# Nanobody edits against wall-associated receptor kinase-like 15: a worked example

The target is wall-associated receptor kinase-like 15 from *Quercus suber*.

Target sequence: MIPYPLSTGPSCGDPNYFSFNCNTTSGQVSFIAPSGTYRVASIDPDTRSFLIQVNDRGNPRLNHSLPFNLTSPRNFSTEVTDEVEIVWKPPREPICNTSANCNDWSHSTCKSARDGKRRCLCTFSYRWDGAMLKCRKG

Starting nanobody, numbered sequentially along the chain: QVQLVESGGALVQPGGSLRLSCAASGFTSPIIVPRWYRQAPGKEREWVAGMWVMIGEASYEDSVKGRFTISRDDARNTVYLQMNSLKPEDTAVYYCNVVSNDEYWGQGTQVTVSS

Computed backbone of the complex, before any changes:
């Protein structure tokens, strides 16, 4: 559907990234910002970015306490340029309720984290790499 | 079945105050983002204020920041817009907008600021 940490609900992704809605009938993903709701044209997990369609509305207003930033506003001279790119900050370790929730996250176990949530924290000798979404040795 | 009903719009003199209400009913999913928009005659509808329920953070359009306050009463399932220090340029139809499982709009309430 959409990649971790992005979230369409309280029970998926990371709660701090809960800014998306998915139409259950069409499968269309929308980004929810203070200034409006925007269709998501594409998501690129490798660059932690997504494109939204602004269609003459100008740049969206973002909530500064959420982990999303505009990279560079596009020139709106054509329909192809009516898209704006947003990047997200690398996430913390994935949320979990049970050890099974951490099975896809090698070298991690479900423990209480400093933010008061249970997360798949990396085991000894491993550190979380939020850009790669992995516990990496080092 | 989902309904948003705005109220509180009135004629008021410059410098005055109004409180708009948006009563929400028929929702089966949690409200994520209540918002207010406005549309002046001959202009495009513009965003005024929004609130992120899960983090309790409000955001405002620059021209209303410091004068308008969005809030929510969970018990009454109602969203408010407190408008202070009103100016003639605040004259518009004000619309309630809510995102939950989908995006919903109210019918609007007229605010007129005029001497």
């Amino acid at each position: 559907m959409i990649p971790y940490p992005l979230s369409t609900g309280p029970s998926c992704g990371d709660p701090n990234y809960f800014s998306f809605n998915c139409n259950t009938t069409s499968g269309q993903v929308s980004f929810i910002a203070p200034s409006g709701t925007y269709r998501v044209a594409s998501i690129d997990p490798d660059t932690r970015s997504f494109l939204i369609q602004v269609n003459d509305r100008g740049n969206p207003r973002l909530n500064h306490s959420l982990p999303f930033n505009l990279t560079s506003p596009r020139n709106f001279s054509t329909e192809v340029t009516d898209e704006v790119e947003i990047v997200w900050k690398p996430p913390r370790e994935p949320i979990c309720n049970t050890s099974a929730n951490c099975n896809d996250w090698s070298h991690s176990t479900c423990k209480s984290a400093r933010d008061g949530k249970r997360r798949c924290l990396c085991t000894f000798s491993y550190r979380w790499d939020g850009a790669m979404l992995k516990c990496r040795k080092g | 079945q989902v309904q948003l009903v705005e109220s509180g719009g009135a004629l008021v003199q410059p410098g005055g105050s109004l409180r708009l209400s948006c009563a929400a009913s028929g929702f089966t999913s949690p409200i994520i983002v209540p918002r207010w928009y406005r549309q002046a005659p001959g202009k495009e509808r513009e965003w005024v204020a929004g609130m992120w329920v899960m983090i309790g953070e409000a955001s405002y359009e620059d021209s209303v920041k410091g004068r308008f306050t969005i809030s929510r009463d969970d018990a009454r399932n109602t969203v408010y817009l407190q408008m202070n220090s009103l100016k003639p340029e605040d004259t518009a139809v004000y619309y309630c907008n809510v995102v939950s499982n989908d995006e919903y709009w109210g019918q609007g309430t007229q605010v007129t600021v005029s001497s």

Everything said here about structure and binding comes from computational prediction, not from measurement.

## R35→A / E57→K

In the starting design, R35 sits in CDR1 and its side chain hydrogen-bonded to the backbone of the target's A33, P34 and G36, and to T37. It also lay against G36. E57, in CDR2, rested on the target's N63 and hydrogen-bonded to S65. The double edit shortened the first side chain to a methyl group and reversed the charge of the second.

This mutant is predicted to destabilize the complex by a wide margin, so the parent stayed as it was. The model gave no trustworthy placement for A35 or K57. A likely reason is that alanine cannot replace arginine's side-chain hydrogen bonds, though the charge reversal at 57 may have contributed.

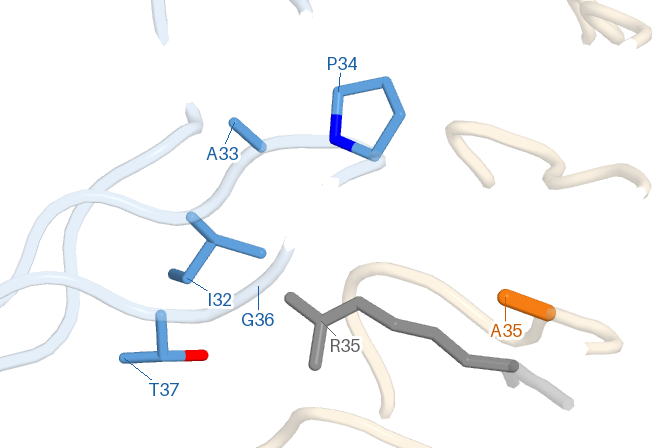
Close-up of R35→A, with the old side chain in gray, the new one in orange and the target's I32, A33, P34, G36 and T37 in blue. Here and below, any dashes link polar atoms that lie close in one sampled model; the discussion ignores those that don't recur across predictions.

## G50→S / N101→D

G50, in CDR2, had no lasting contact with the target. N101, in CDR3, used its own backbone to hydrogen-bond to the target's N21. The edits gave position 50 a small polar side chain and position 101 a negative charge.

The mutant ranks higher than the parent, and both edits were carried forward. S50 now hydrogen-bonded through its side chain to the backbone of the target's P34 and sat against that residue. D101 kept the same backbone hydrogen bond, while the binder's V33 lost its contact with the target's I32. The new serine contact is the likelier source of the gain, but the two edits were not separated.

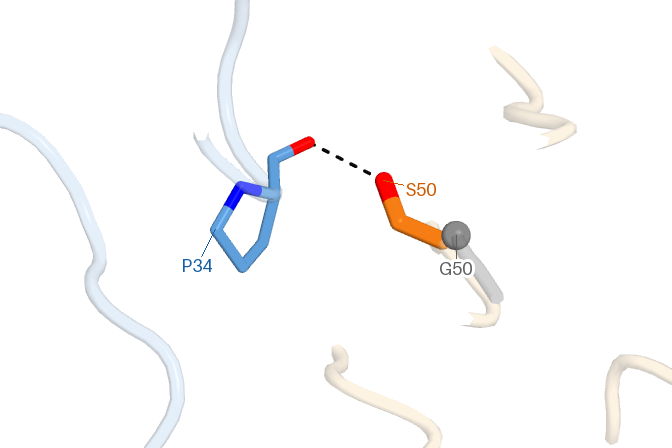
Close-up of G50→S, with the target's P34 drawn.

## P30→D / W52→Y

P30, in CDR1, had no steady partner on the target. W52, in CDR2, was much busier, covering the target's S19, I32, A33, N63 and L66. The edits placed a charge at 30 and swapped one aromatic ring for a smaller one with a hydroxyl group at 52.

This pair underperforms the parent in silico and was dropped. D30 still found no steady partner. Y52 hydrogen-bonded to the backbone of the target's I32 and touched A33, P34 and L66, but no longer S19 or N63. Nearby, the binder's E57 lost its contact with N63 and its hydrogen bonds to the backbone of H64 and S65. One new hydrogen bond probably did not make up for the contacts lost.

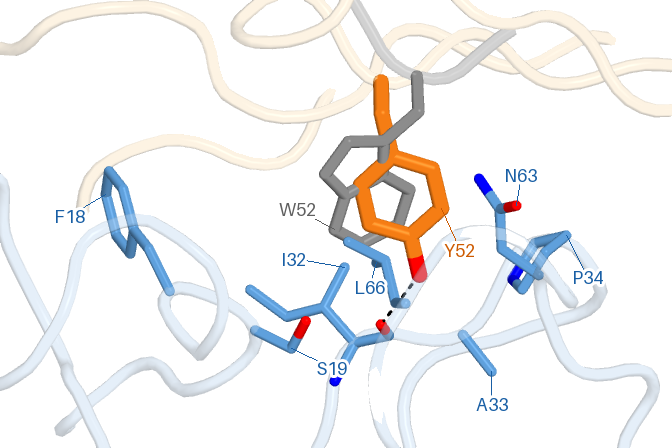
Close-up of W52→Y, with the target's F18, S19, I32, A33, P34, N63 and L66 drawn.

## S50→G / I55→V

The parent's S50 held the backbone of the target's P34, and I55, also in CDR2, pressed against L66. Here position 50 went back to glycine, and the isoleucine was trimmed to valine.

Computed binding goes down, so neither edit was kept. G50 only grazed P34, and V55 moved its contact from L66 to S65. W52 also let go of A33, although V33 regained the target's I32. Glycine has no side chain with which to make the serine's hydrogen bond, which probably explains part of the drop; the share due to valine is unclear from this pair.

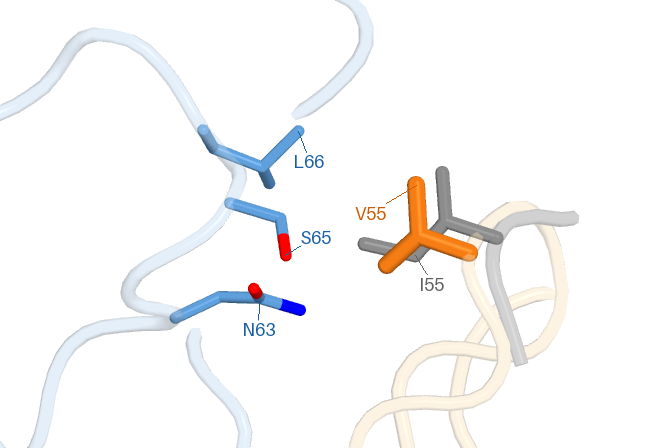
Close-up of I55→V, with the target's N63, S65 and L66 drawn.

## R35→L / S50→A

Both positions in this mutant had been hydrogen-bonding to the target: R35 to the backbone of A33, P34 and G36 and to T37, and S50 to the backbone of P34. Leucine keeps some bulk at 35, and alanine is close to serine in size.

The result is a far poorer predicted binder, and the parent was retained. Neither new residue could be placed with confidence. Neither leucine nor alanine has a polar side-chain group, so both sets of side-chain hydrogen bonds would be lost, which fits the outcome without dividing the blame.

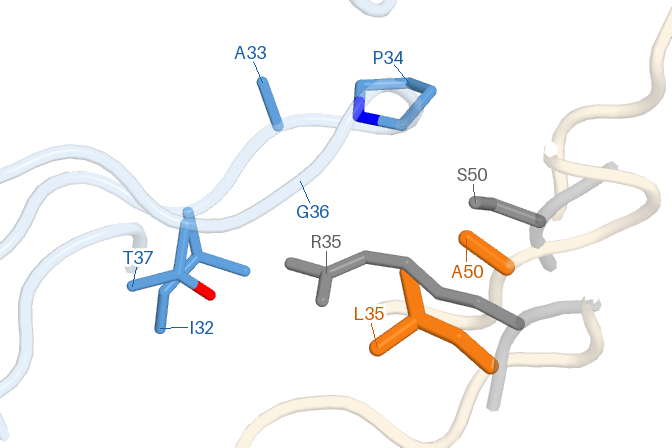
Close-up of R35→L / S50→A, with the target's I32, A33, P34, G36 and T37 drawn.

## I32→T / R35→A

The binder's I32, in CDR1, lay against the target's F18, a greasy contact between two nonpolar side chains. Threonine is smaller and more polar. The second edit again replaced R35 and its hydrogen bonds with alanine.

The mutant ranks much lower than the parent, which carried on unchanged. With no reliable pose, there are no new contacts to compare. Losing the arginine's polar contacts is a plausible cause, and the more polar residue facing F18 may have added to it.

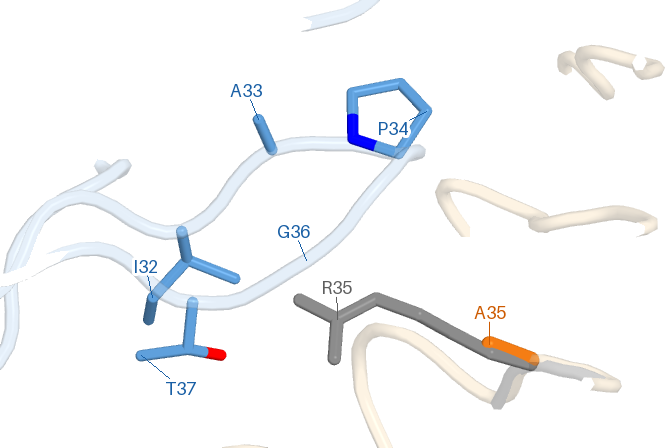
Close-up of R35→A, with the variant laid onto the earlier design's pose and the target's I32, A33, P34, G36 and T37 drawn.

## I32→L / E103→I

This time I32 became leucine, a nonpolar residue of the same size but a different shape. E103, in CDR3, made only a glancing contact with the target's T37, and its edit exchanged a negative charge for a greasy side chain.

Together the edits are predicted to destabilize the complex strongly, and neither was adopted. The model did not settle on a dependable pose. The contacts do not explain so large a drop from two modest-looking changes, and nothing here shows which one mattered more.

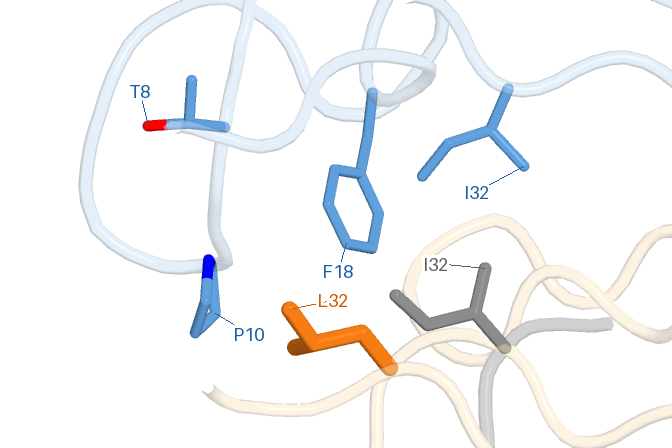
Close-up of I32→L, with the target's T8, P10, F18 and I32 drawn.

## R35→W / S100→T

R35 still had its hydrogen bonds to A33, P34, G36 and T37. Tryptophan offers a large aromatic surface in their place. S100, in CDR3, just brushed the target's N21, and threonine is a slightly larger residue that keeps the hydroxyl.

In silico, this mutant underperforms the parent by a large margin, and the parent was kept. Neither replacement had a confident position. Tryptophan is bulky and lacks arginine's charge, so it is probably a poor substitute among these polar contacts.

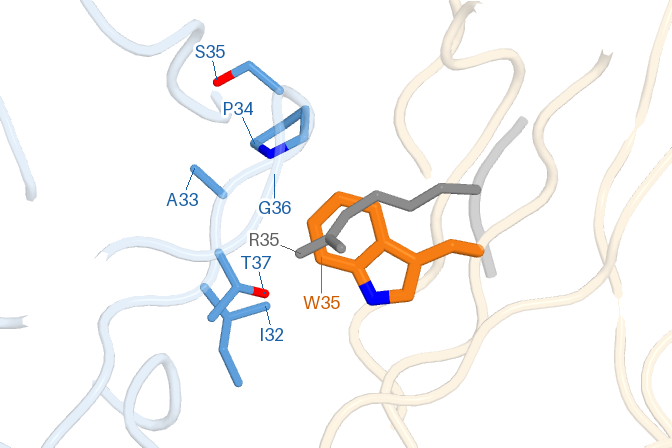
Close-up of R35→W, with the target's I32, A33, P34, S35, G36 and T37 drawn.

## R35→H / S59→T

Histidine is the most conservative replacement for R35 tried so far, since it is polar and can form hydrogen bonds. S59, in CDR2, sat against the target's P34, and threonine adds one methyl group there.

Computed binding goes down sharply, and the edits were discarded. Again, the model gave no trustworthy pose. Histidine is shorter than arginine and has fewer hydrogen-bonding groups, so it may not cover the same set of partners. Any effect of T59 is hidden by the pairing.

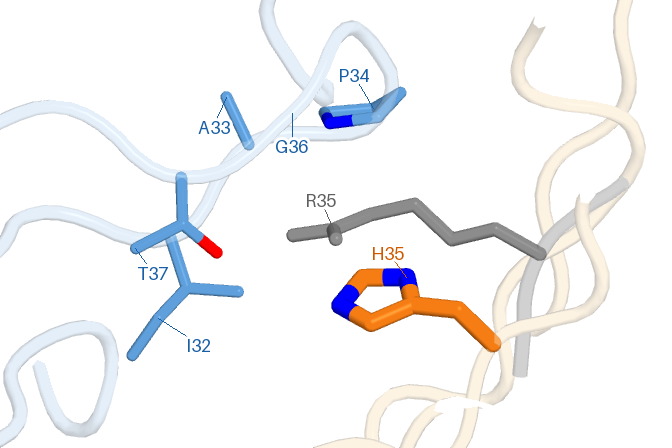
Close-up of R35→H, with the target's I32, A33, P34, G36 and T37 drawn.

## W52→F / I55→V

W52 covered the target's S19, I32, A33, N63 and L66, while I55 touched L66. Phenylalanine keeps an aromatic ring at 52 but is smaller and has no polar group. Valine trims position 55.

This mutant outperforms the parent in silico, and both edits were carried forward. F52 touched I32, A33, P34, N63 and L66, giving up S19 and gaining P34. V55 reached both S65 and L66. Elsewhere, the binder's I32 gained contact with the target's I32, and S100 formed a backbone hydrogen bond to N21. A compact, nonpolar ring seems to suit this mostly greasy patch, though the credit belongs to the pair.

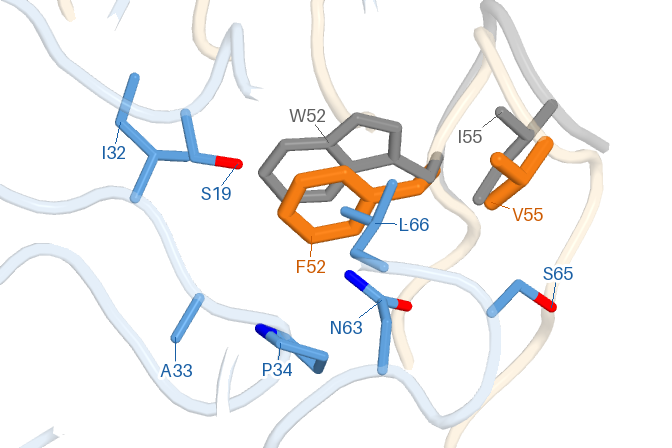
Close-up of W52→F / I55→V, with the target's S19, I32, A33, P34, N63, S65 and L66 drawn.

## F52→Y / E57→N

In the new parent, F52 rested on I32, A33, P34, N63 and L66. E57 touched N63 and H64 and hydrogen-bonded to H64 and S65, including their backbones. Tyrosine adds a hydroxyl to the ring, and asparagine removes the glutamate's charge and shortens the side chain.

The pair is a much poorer predicted binder, so the parent remained in place. Y52 hydrogen-bonded to the backbone of the target's I32 but lost N63, while N57 kept only a hydrogen bond to N63. New contacts from V33 to I32 and from M54 to P10 did not rescue it. The shorter, neutral N57 probably accounts for some of the loss, with Y52 a second suspect.

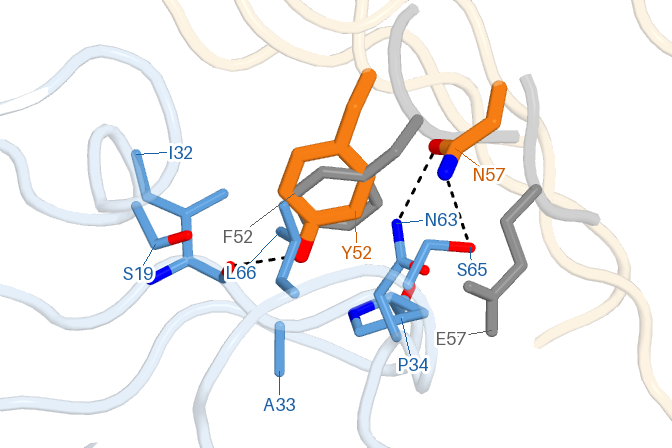
Close-up of F52→Y / E57→N, with the target's S19, I32, A33, P34, N63, S65 and L66 drawn.

## V33→I / F52→Y

V33, in CDR1, only skimmed the target's I32, and isoleucine extends it by one carbon. The tyrosine edit at 52 was repeated, now beside an intact E57.

The mutant ranks far lower than the parent, and nothing was carried over. No confident pose emerged for either residue. Tyrosine's added polarity may be unwelcome against the nonpolar patch under F52, but this pair alone cannot prove it.

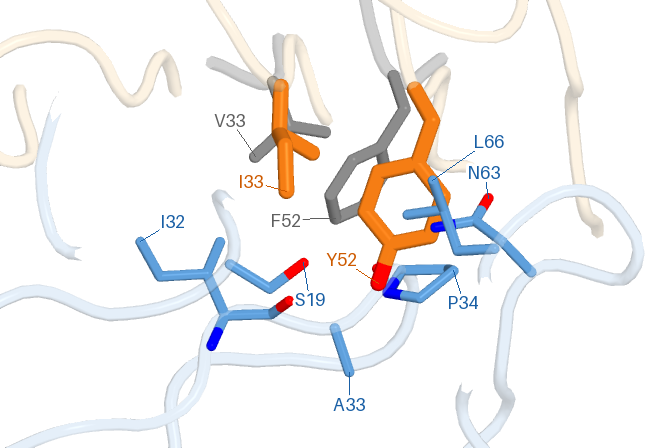
Close-up of V33→I / F52→Y, with the variant laid onto the earlier design's pose and the target's S19, I32, A33, P34, N63 and L66 drawn.

## V33→I / V55→I

Here V33, with its light touch on the target's I32, was again enlarged. V55, which sat against S65 and L66, was returned to isoleucine.

Computed binding is essentially unchanged, and the parent was kept. I33 skimmed I32, A33 and P34, and I55 touched N63 and L66. F52, however, lost its contacts with I32, A33 and P34. The gains and losses may roughly cancel.

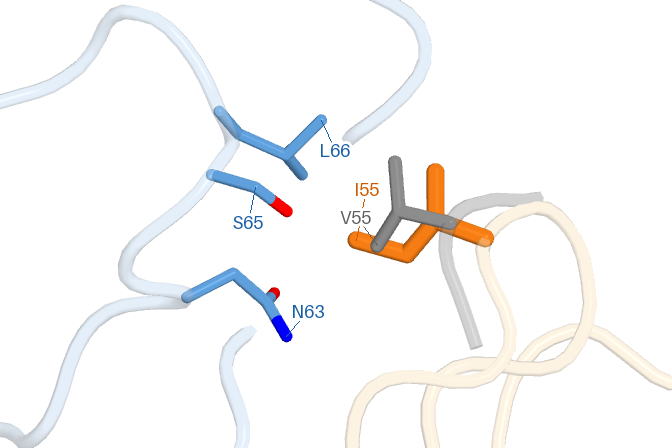
Close-up of V55→I, with the target's N63, S65 and L66 drawn.

## P30→D / V33→I

P30 now lightly touched the target's P10, and V33 still skimmed I32. The edits put a charge at the first position and a larger nonpolar side chain at the second.

The mutant ranks level with the parent, which was left unchanged. D30 lost the slight contact with P10, and I33 skimmed I32, A33 and P34. F52 again lost those same three residues. Both edited positions lie at the edge of the contact, which may be why the prediction hardly moved.

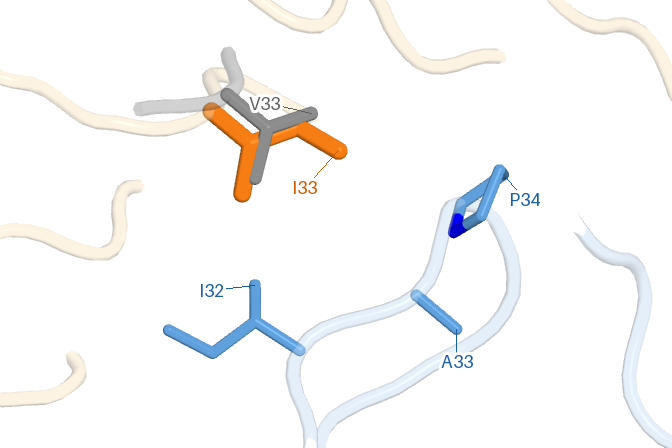
Close-up of V33→I, with the target's I32, A33 and P34 drawn.

## V33→I / E57→N

Isoleucine at 33 was next combined with asparagine at 57, where E57 held N63, H64 and S65.

This pair is predicted to destabilize the complex, and the parent stayed. I33 made a firmer contact with the target's I32, but N57 kept only hydrogen bonds to N63 and S65. Since I33 was neutral in two other pairs, the shorter, uncharged N57 is the more likely cause.

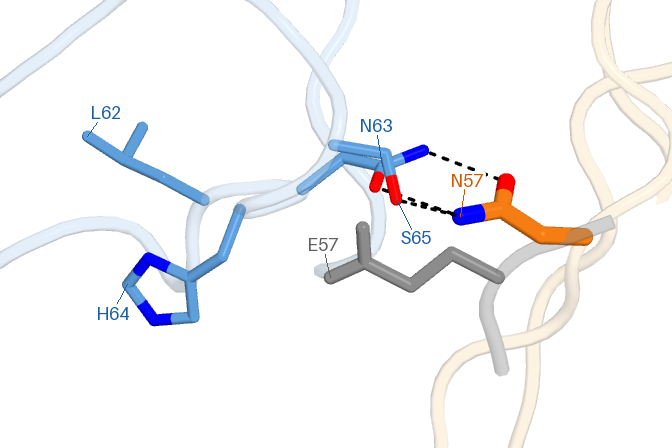
Close-up of E57→N, with the target's L62, N63, H64 and S65 drawn.

## P30→D / V55→I

The last pair removed P30's slight contact with P10 and enlarged V55, which had been resting on S65 and L66.

It is a poorer predicted binder than the parent and was not kept. D30 had no steady partner, and I55 only skimmed P15, N16 and H64. F52 lost N63 and L66 while gaining H64, and E57 lost its contact with N63. The extra bulk at 55 may have disturbed its neighbors, although isoleucine was tolerated there alongside I33.

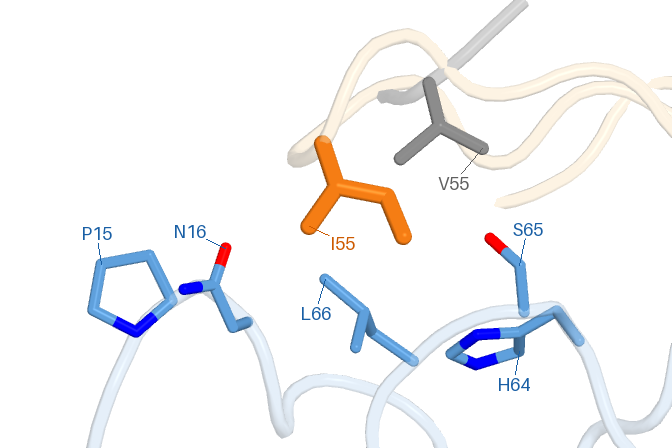
Close-up of V55→I, with the target's P15, N16, H64, S65 and L66 drawn.

## The best design

The overall best is the starting nanobody with G50→S, N101→D, W52→F and I55→V. It ranks far higher than the start, and confidence in its predicted interface is moderate.

Best sequence: QVQLVESGGALVQPGGSLRLSCAASGFTSPIIVPRWYRQAPGKEREWVASMFVMVGEASYEDSVKGRFTISRDDARNTVYLQMNSLKPEDTAVYYCNVVSDDEYWGQGTQVTVSS

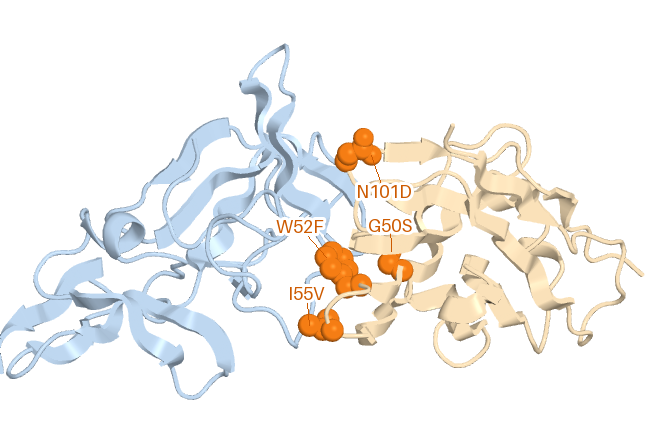
The whole complex, with the target in pale blue, the binder in pale orange and the side chains that differ from the start shown as orange spheres.

## What this target wants from a binder

The predictions favor keeping arginine at 35, where it hydrogen-bonds along the target's A33 to T37 stretch. Alanine, leucine, tryptophan and histidine all ranked far lower, though each arrived with a second edit. Position 50 favors a small side chain that can hydrogen-bond to the backbone of the target's P34. Serine came in with a gain, and both glycine and alanine appeared in losing pairs.

Position 52 favors a nonpolar aromatic ring over the target's I32, A33, P34, N63 and L66. Phenylalanine was part of a gain, while tyrosine was in a losing pair all three times. Position 57 favors glutamate, which reaches N63, H64 and S65; lysine and asparagine both appeared only in mutants that ranked lower.

Other positions are less settled. Valine at 55 did well beside F52 but not beside G50, and isoleucine there gave mixed results. Isoleucine at 32 suits the greasy F18, yet its two replacements were never tested alone. Isoleucine at 33 looks neutral, aspartate at 30 has shown no benefit, and the effect of aspartate at 101 remains unknown. W47 and S59 against P34, and D62 in a salt bridge with the target's R61, also belong to the predicted interface. W47 and D62 were never varied, and S59 was changed only alongside R35, so the case for keeping them rests on their contacts alone.

What to avoid, on these predictions, is removing the polar groups at 35, 50 and 57, or adding a hydroxyl to the ring at 52.